Mutating a nanobody against a PqqD family protein

The target is a PqqD family protein from Microbacterium: MSSRYAIAPEVAWVDGTDGGRAQSIAYIARLDTAQLFELKDAAWLIWVLLDEGIDTADALRTEVDTLDAVVDFGPDGIEGFLSALEQTGLLVAA

The starting nanobody, numbered sequentially along its chain: DVQLVESGGGVVQPGGSLRLSCVASGYPFRLLTYGWYRQAPGKEREKVAHIFITGSTVYADSAKGRFTISRDESKNTVYLQMNSLRPEDTAAYYCRALSIERLAIYWGQGTLVTVSS

The predicted pose of the binder on its target:
Amino acid sequence: MSSRYAIAPEVAWVDGTDGGRAQSIAYIARLDTAQLFELKDAAWLIWVLLDEGIDTADALRTEVDTLDAVVDFGPDGIEGFLSALEQTGLLVAA
Amino acid sequence: DVQLVESGGGVVQPGGSLRLSCVASGYPFRLLTYGWYRQAPGKEREKVAHIFITGSTVYADSAKGRFTISRDESKNTVYLQMNSLRPEDTAAYYCRALSIERLAIYWGQGTLVTVSS
């Protein structure tokens, strides 16, 4: 049973594509700490899918694996990436 | 390139129904996620519903039980069936697609829905 995640309530973000450049970047701020983050490419993709409503590692993996596309989430995979976002305060357990 | 063209908006009375259509072209239809968003005057754009590549759907609380997102690959079309419409549903409705392969989001031009007596 995969953990469920939600974007933390103290987080604000904008998509870089809204600035008129075709880039897969999310610009994210923790409003409670003033920390700033950029999530690019694969990280941006997972962030967008979370915002759209997919909220478990298993569901995210299934969505990505339906495509014959290579997406690199680093050495610990999607679950490691989501855990890292939780540890930095961008995601909370739901 | 990916193009999304919405249609089906109009003026309806409260309690009425509308079906919005979004015709997608320029990319294999099954390889995009699709969503409907809306923006009422003076408000931020908000999510209404999503349908994912797997066929799973999610709905905003305001849409649950009244709206249904679906897709028909043979027509390259995503639908939003809106029932039991209320004045609060008045907004411009936008189709949105995400390509996982291209790491890109695409928006349609919007279609206006007005619910009034």
């Amino acid at each position: 049973m995969s953990s469920r995640y939600a974007i933390a309530p103290e987080v604000a973000w904008v998509d870089g594509t809204d600035g008129g450049r075709a880039q897969s970047i999310a610009y994210i701020a923790r409003l409670d700490t003033a920390q700033l983050f950029e999530l690019k490419d694969a990280a941006w993709l997972i962030w967008v899918l979370l915002d759209e409503g997919i909220d478990t590692a298993d569901a995210l993996r299934t969505e990505v694996d339906t495509l014959d596309a290579v997406v690199d989430f680093g050495p610990d995979g999607i679950e490691g990436f989501l855990s890292a976002l939780e540890q930095t305060g961008l995601l909370v357990a739901a | 390139d990916v193009q999304l063209v919405e249609s089906g908006g109009g003026v309806v009375q409260p309690g009425g129904s509308l079906r919005l259509s979004c015709v997608a072209s320029g990319y294999p239809f099954r390889l995009l996620t699709y969503g409907w968003y809306r923006q009422a005057p003076g408000k931020e754009r908000e999510k209404v519903a999503h349908i994912f590549i797997t066929g799973s759907t999610v709905y905003a609380d305001s849409a649950k039980g009244r709206f249904t997102i679906s897709r028909d690959e043979s027509k390259n079309t995503v639908y939003l069936q809106m029932n039991s419409l209320r004045p609060e549903d008045t907004a411009a409705y936008y189709c949105r697609a995400l390509s996982i392969e291209r790491l890109a989001i695409y928006w349609g031009q919007g279609t206006l829905v007005t619910v009034s007596s």

All structures and binding effects here are predicted by a model, not measured in a laboratory.

Here is what R96Q/L98M/I105F does to the starting nanobody, our first template: it sharply lowers predicted affinity. In the template's CDR3, R96 forms a salt bridge with target E52, while L98 and I105 rest against target W44 and V48 on a hydrophobic helix face. Glutamine cannot supply the charge, and the other mutations reshape the packing. The mutant has no reliable pose, so their effects cannot be separated.

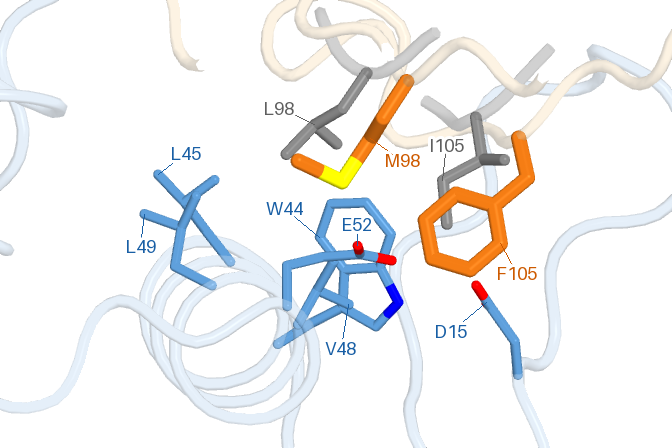
L98M and I105F near target W44, V48 and E52, with old side chains gray, new ones orange and target residues blue. The close-ups each come from a single predicted structure, whose polar contacts are dashed; only those that persist from model to model count as bonds in the text.

With H50F/F52L/I105W, the binder is a far weaker predicted hit than the template. In CDR2, H50 lies against target E52, and F52 covers target E52, G53, I54 and E63. Leucine offers less surface than that ring, while tryptophan adds bulk at 105. Any of the changes could explain why the model finds no convincing complex.

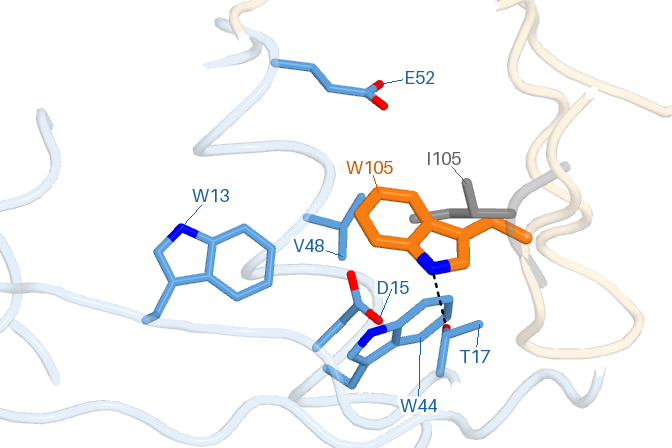
I105W near target D15, W44 and V48.

Comparing F52K/R96N with the template, predicted binding heavily favors the template. Lysine might seem suited to the target's glutamates, but it replaces a broad packing surface, and asparagine gives up the salt bridge to target E52. The binder's placement becomes uncertain.

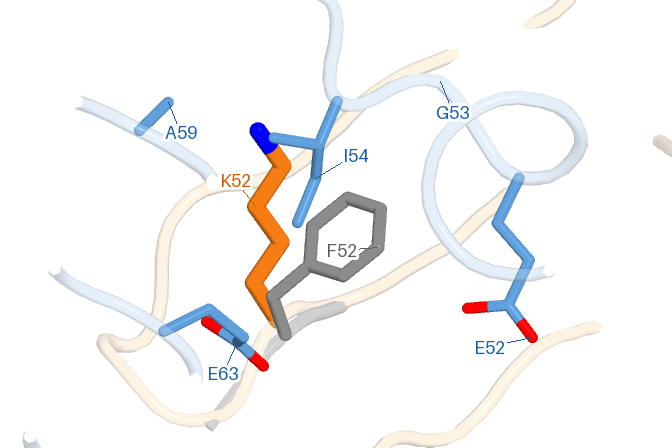
F52K, laid onto the template's pose, near target E52, I54 and E63.

F52L/I53T/T54D/L103M greatly reduces predicted affinity. Binder I53 and T54 normally hydrogen-bond to target E63 through their backbones, and T54 adds a side-chain bond. Aspartate here could repel that glutamate. However, packing residues in both CDR2 and CDR3 also change, and no dependable pose emerges to distinguish the causes.

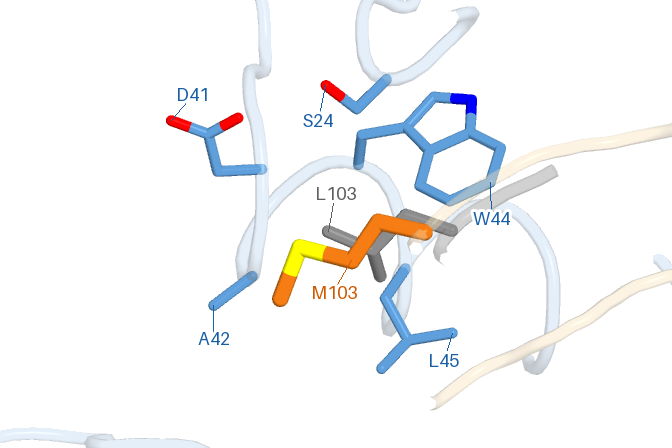
L103M near target D41, W44 and L45.

The I100L/L103K mutant is predicted to be a comparable hit to the template. L100 keeps isoleucine's contacts with target L45, E63 and L67. K103 loses target L45, stays against D41 and W44, and gains a backbone hydrogen bond to target S24. Elsewhere, binder L31 and I53 leave target L67. Gains and losses may cancel, and the template stays.

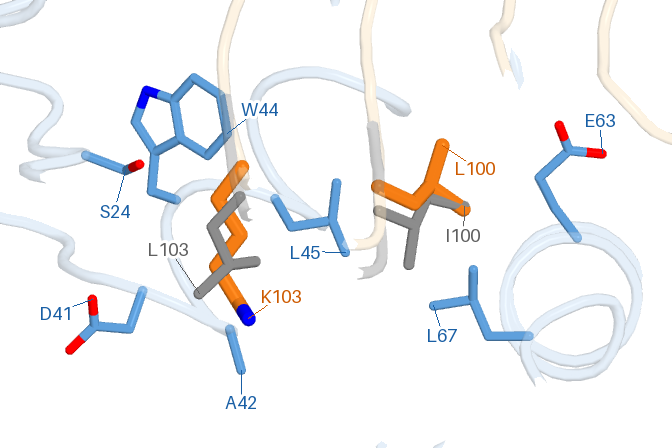
L103K and I100L near target S24, W44, L45 and L67.

Between L31Y/I100V and the template, the template has a large predicted advantage. Binder L31, in CDR1, and I100 both touch target L67. Tyrosine may crowd this spot and valine may fall short of it, but the modelled complex is too uncertain to tell.

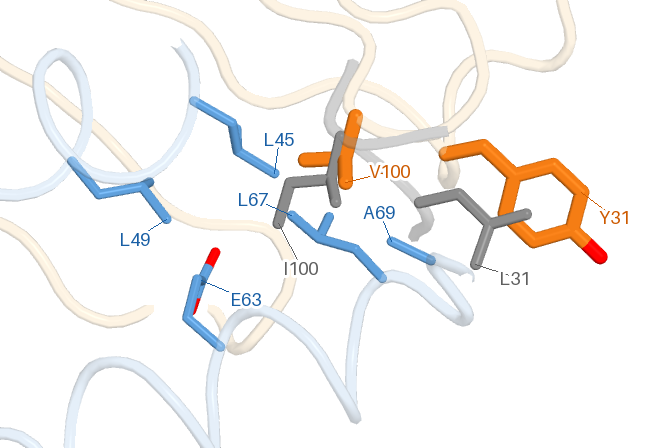
I100V and L31Y near target L45, E63 and L67.

L31I/F52L/I53V/L103T brings a steep drop in predicted affinity. The mutations look mild, but three shrink side chains that pack on the target, and threonine puts a polar group where leucine met target W44 and L45. Small losses may add up, and the model cannot settle on a pose.

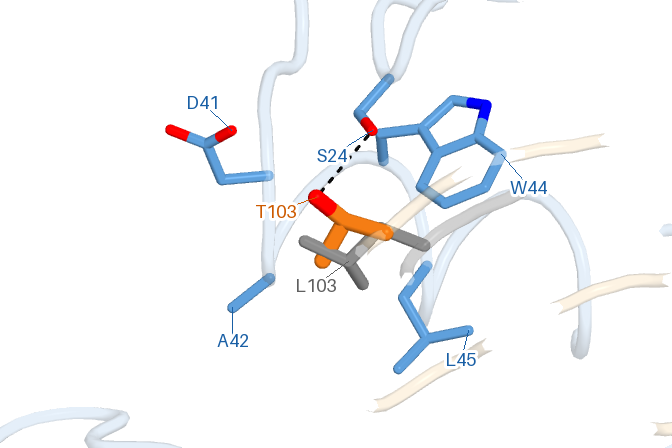
L103T near target D41, W44 and L45.

Carrying R96H/L98Y/I100W, the binder is expected to be a much weaker hit. Histidine is shorter than arginine and mostly neutral, making it a poor salt-bridge partner for target E52. The two large aromatics may also overfill the space around target L45, although no credible pose is available to check this.

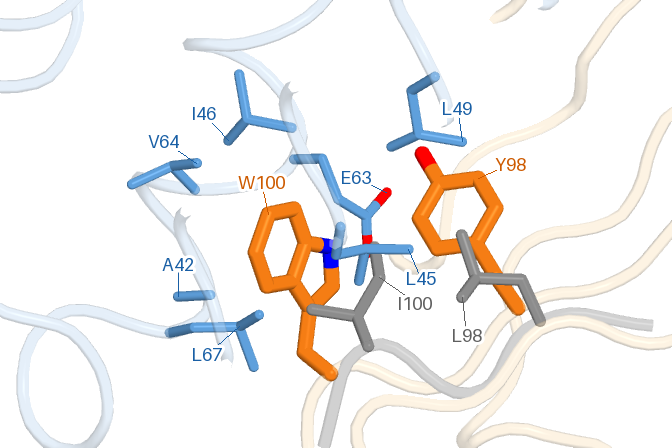
I100W and L98Y near target L45, L49 and L67.

For L31M/T33D/I53L/I100F, predicted binding favors the template by a wide margin. Binder T33 hydrogen-bonds to target E52, so aspartate could bring like charges together. The other mutations all alter side chains touching target L67. With the docking unresolved, either explanation remains possible.

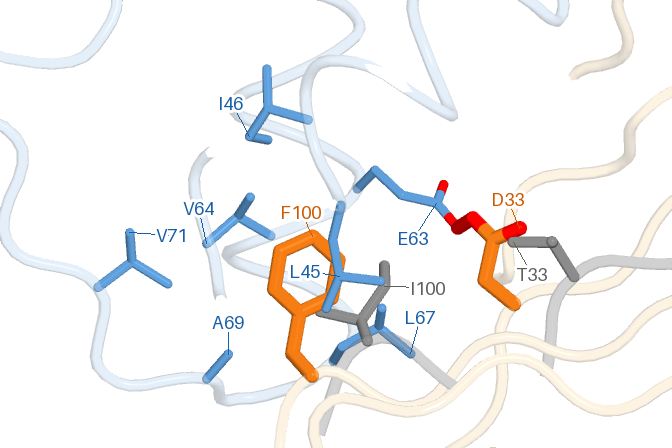
I100F and T33D, with target L45, E63 and L67.

I53T/T54S/E101T/I105L strongly lowers predicted affinity. Binder I53 loses hydrophobic surface used against target T66 and L67, and T54 keeps a hydroxyl but loses its methyl group. E101 only grazes target L67, and leucine at 105 is a modest change of shape. No trustworthy pose results, and the old contacts point to no single cause.

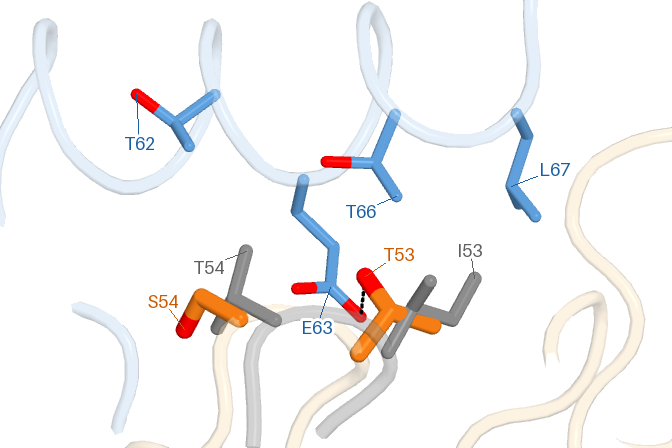
I53T and T54S near target T62, E63, T66 and L67.

With L31Y/I100L, the binder is a far weaker predicted hit and has no well-defined pose. I100L was tolerated alongside L103K, whereas both mutants containing L31Y fare badly. This suggests that tyrosine fits poorly near target L67, though it has not been tested alone.

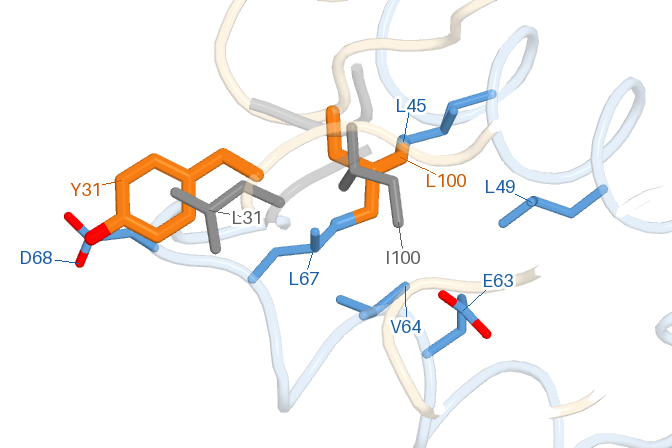
I100L and L31Y near target L45, L67 and D68.

Set against the template, I53L/S56L has the advantage in predicted binding. L53 keeps the backbone hydrogen bond to target E63 and the packing on target E63, T66 and L67. L56 brushes target I54, where serine made no lasting contact. Meanwhile, binder T33 loses its bond to target E52, and T54 its side-chain bond and packing with target E63. Extra hydrophobic surface may help, but the contacts do not clearly explain the gain. This mutant becomes the template.

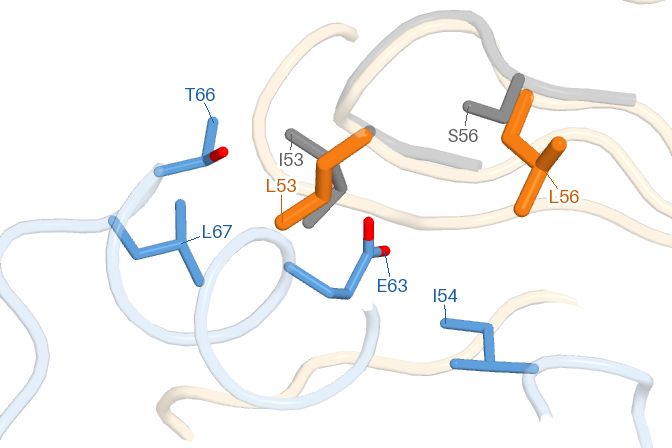
I53L and S56L near target I54, E63, T66 and L67.

L103F/I105F sharply reduces predicted affinity relative to the new template. Both CDR3 positions lie against target W44. Two rings may be hard to fit there with the rest of the loop unchanged, and the model no longer places the binder with confidence.

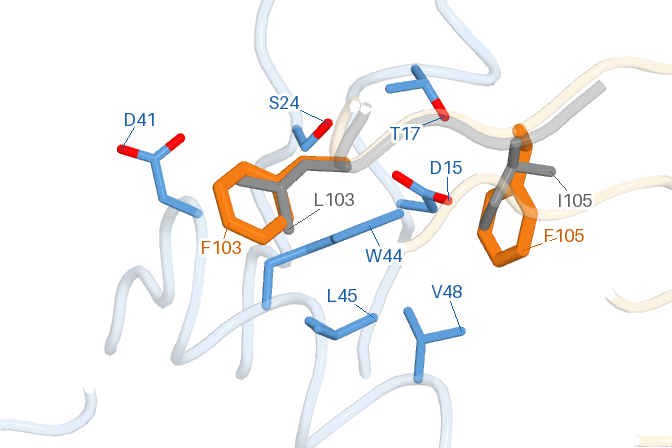
L103F and I105F near target W44, L45 and V48.

The L98R/L103F/I105F mutant is a weaker predicted hit than the template. R98 leaves target W44, L45 and L49, keeps V48, and forms salt bridges with target D15 and E52. F103 lies against target A22, S24 and W44, and F105 against target D15, while some binder packing on target T66 and L67 is lost. Only L98R separates this mutant from the previous one, so arginine appears to restore a defined pose and limit the loss. The template is kept.

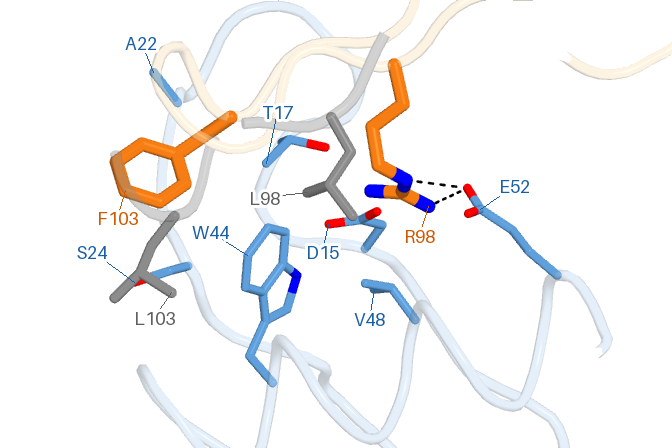
L98R and L103F near target D15, S24, W44 and E52.

V58T/L98R/L103F versus the template gives the predicted advantage to the mutant. R98 again bridges target D15 and E52, and also hydrogen-bonds to target T17. F103 sits as in the previous mutant. In CDR2, T58 keeps valine's packing on target G53 and adds a hydrogen bond to the backbone of target E52. Binder T54 regains its side-chain bond to target E63, though some packing is lost elsewhere. Threonine at 58, retaining I105, or both could explain the difference from the previous mutant. All three mutations carry forward.

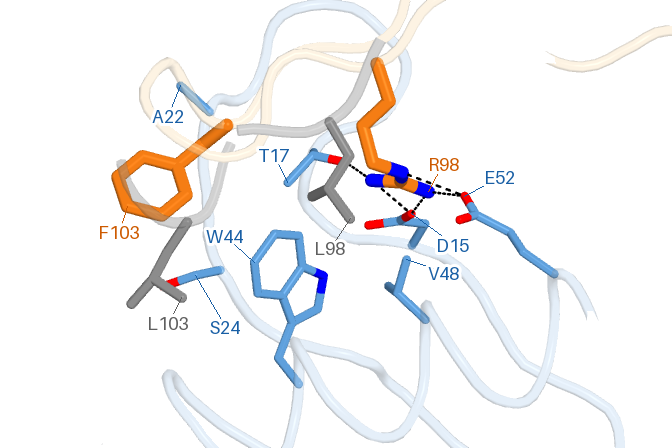
L98R and L103F near target D15, T17, W44 and E52.

L53R/T58N/F103L/I105F raises predicted affinity. Binder L53 had retained only its backbone bond to target E63. R53 keeps this, packs on target T66, and hydrogen-bonds to that residue's side chain and backbone. N58 moves the hydrogen bond from the backbone of target E52 to that of G53. L103 keeps the ring's contacts and adds target T17, while F105 touches target D15 as well as D18. Leucine at 103 may leave room for the ring at 105, but no mutation can take sole credit. This is the new template.

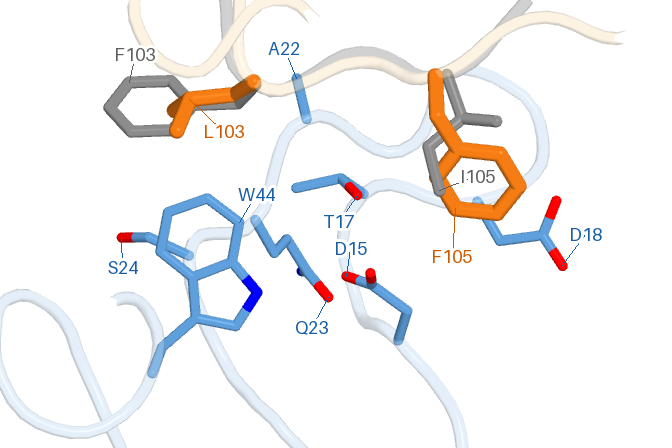
F103L and I105F near target D15, T17, D18 and W44.

With H50K/F52H/R98Y, the binder is a much weaker predicted hit. Tyrosine cannot maintain R98's salt bridges, and histidine is smaller and more polar than F52, which now also reaches target L49. Any attraction between K50 and target E52 seems insufficient to compensate, and the pose becomes unreliable.

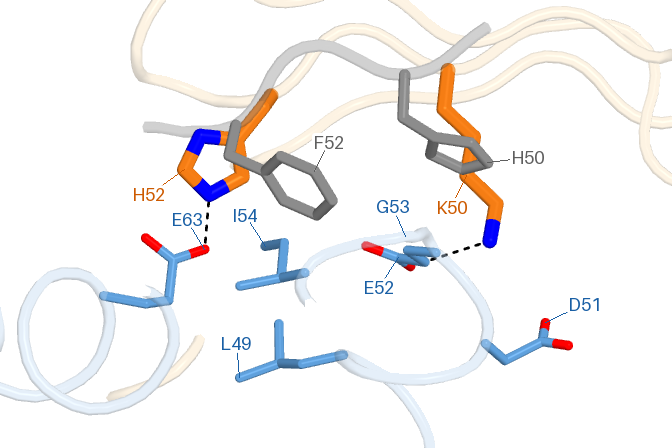
F52H and H50K near target L49, E52 and I54.

For R53L/L56S/N58T/R98L, predicted binding strongly favors the template. These reversions shift the pose. L98 touches only target W44, giving up the salt bridges without recovering its original packing. L53 trades the hydrogen bonds to target T66 for more packing, S56 leaves target I54, and T58 bonds to the backbone of target E52 again. Each residue served in an earlier template, so its value probably depends on its neighbors.

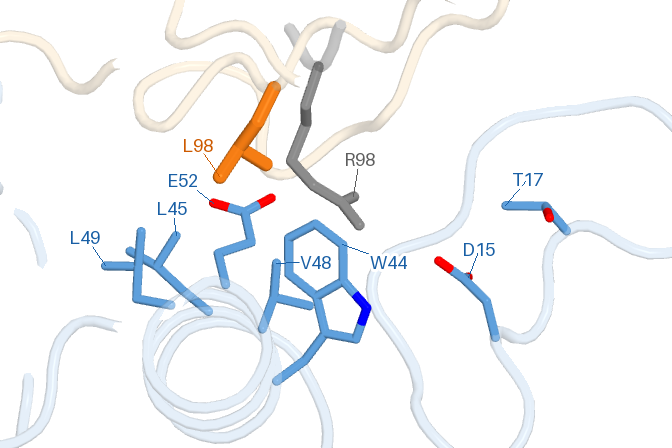
R98L near target D15, W44, V48 and E52.

T54L/E101Q greatly lowers predicted affinity and leaves no clear pose. Leucine lacks the hydroxyl that binder T54 offers target E63, and it may crowd target T62. Since binder E101 hardly meets the target, T54L is the likelier cause. However, an earlier template improved while losing that bond, so size may matter too.

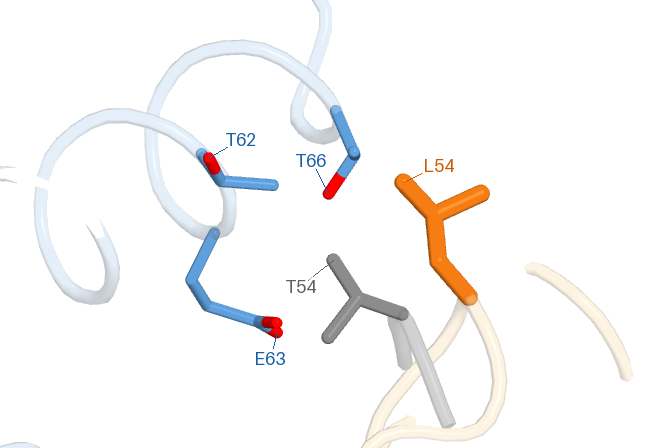
T54L near target T62, E63 and T66.

The best design carries I53R/S56L/V58N/L98R/I105F relative to the start. It has a confidently modelled interface and is predicted to bind far better than the starting nanobody.

Its sequence is: DVQLVESGGGVVQPGGSLRLSCVASGYPFRLLTYGWYRQAPGKEREKVAHIFRTGLTNYADSAKGRFTISRDESKNTVYLQMNSLRPEDTAAYYCRARSIERLAFYWGQGTLVTVSS

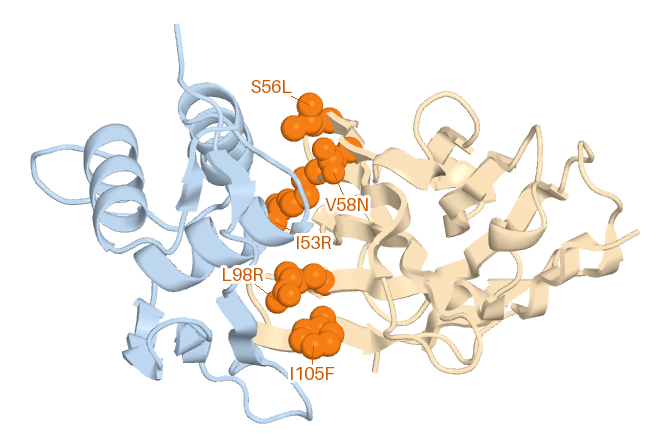
The final complex, with the target pale blue, the binder pale orange and side chains that differ from the start as orange spheres.

For this target, the predictions favor positive charge aimed at its acidic residues, with hydrophobic packing alongside. In CDR3, arginines at 96 and 98 pair with target E52, and R98 also reaches target D15 and T17. Medium-sized aliphatic residues at binder 100 and 103 cover target W44, with I100 extending to target L45 and L67. Phenylalanine at 105 fits near target D15 and D18 when accompanied by R98 and L103.

In CDR2, the predictions favor phenylalanine at 52 across target L49 through I54, and leucine at 56 against target I54. Polar side chains surround them: arginine at 53 for target T66, threonine at 54 for target E63, and asparagine at 58 for the backbone of target G53. Binder H50 rests on target E52, and framework K47 bonds to the backbone of target D51.

The predictions disfavor replacing binder F52, T54 or R96, removing R98 once it is established, placing aspartate near target E52 or E63, putting tyrosine at binder 31, and pairing rings at 103 and 105. Every mutant changes several positions, so these preferences are best read as combinations that work together in the model.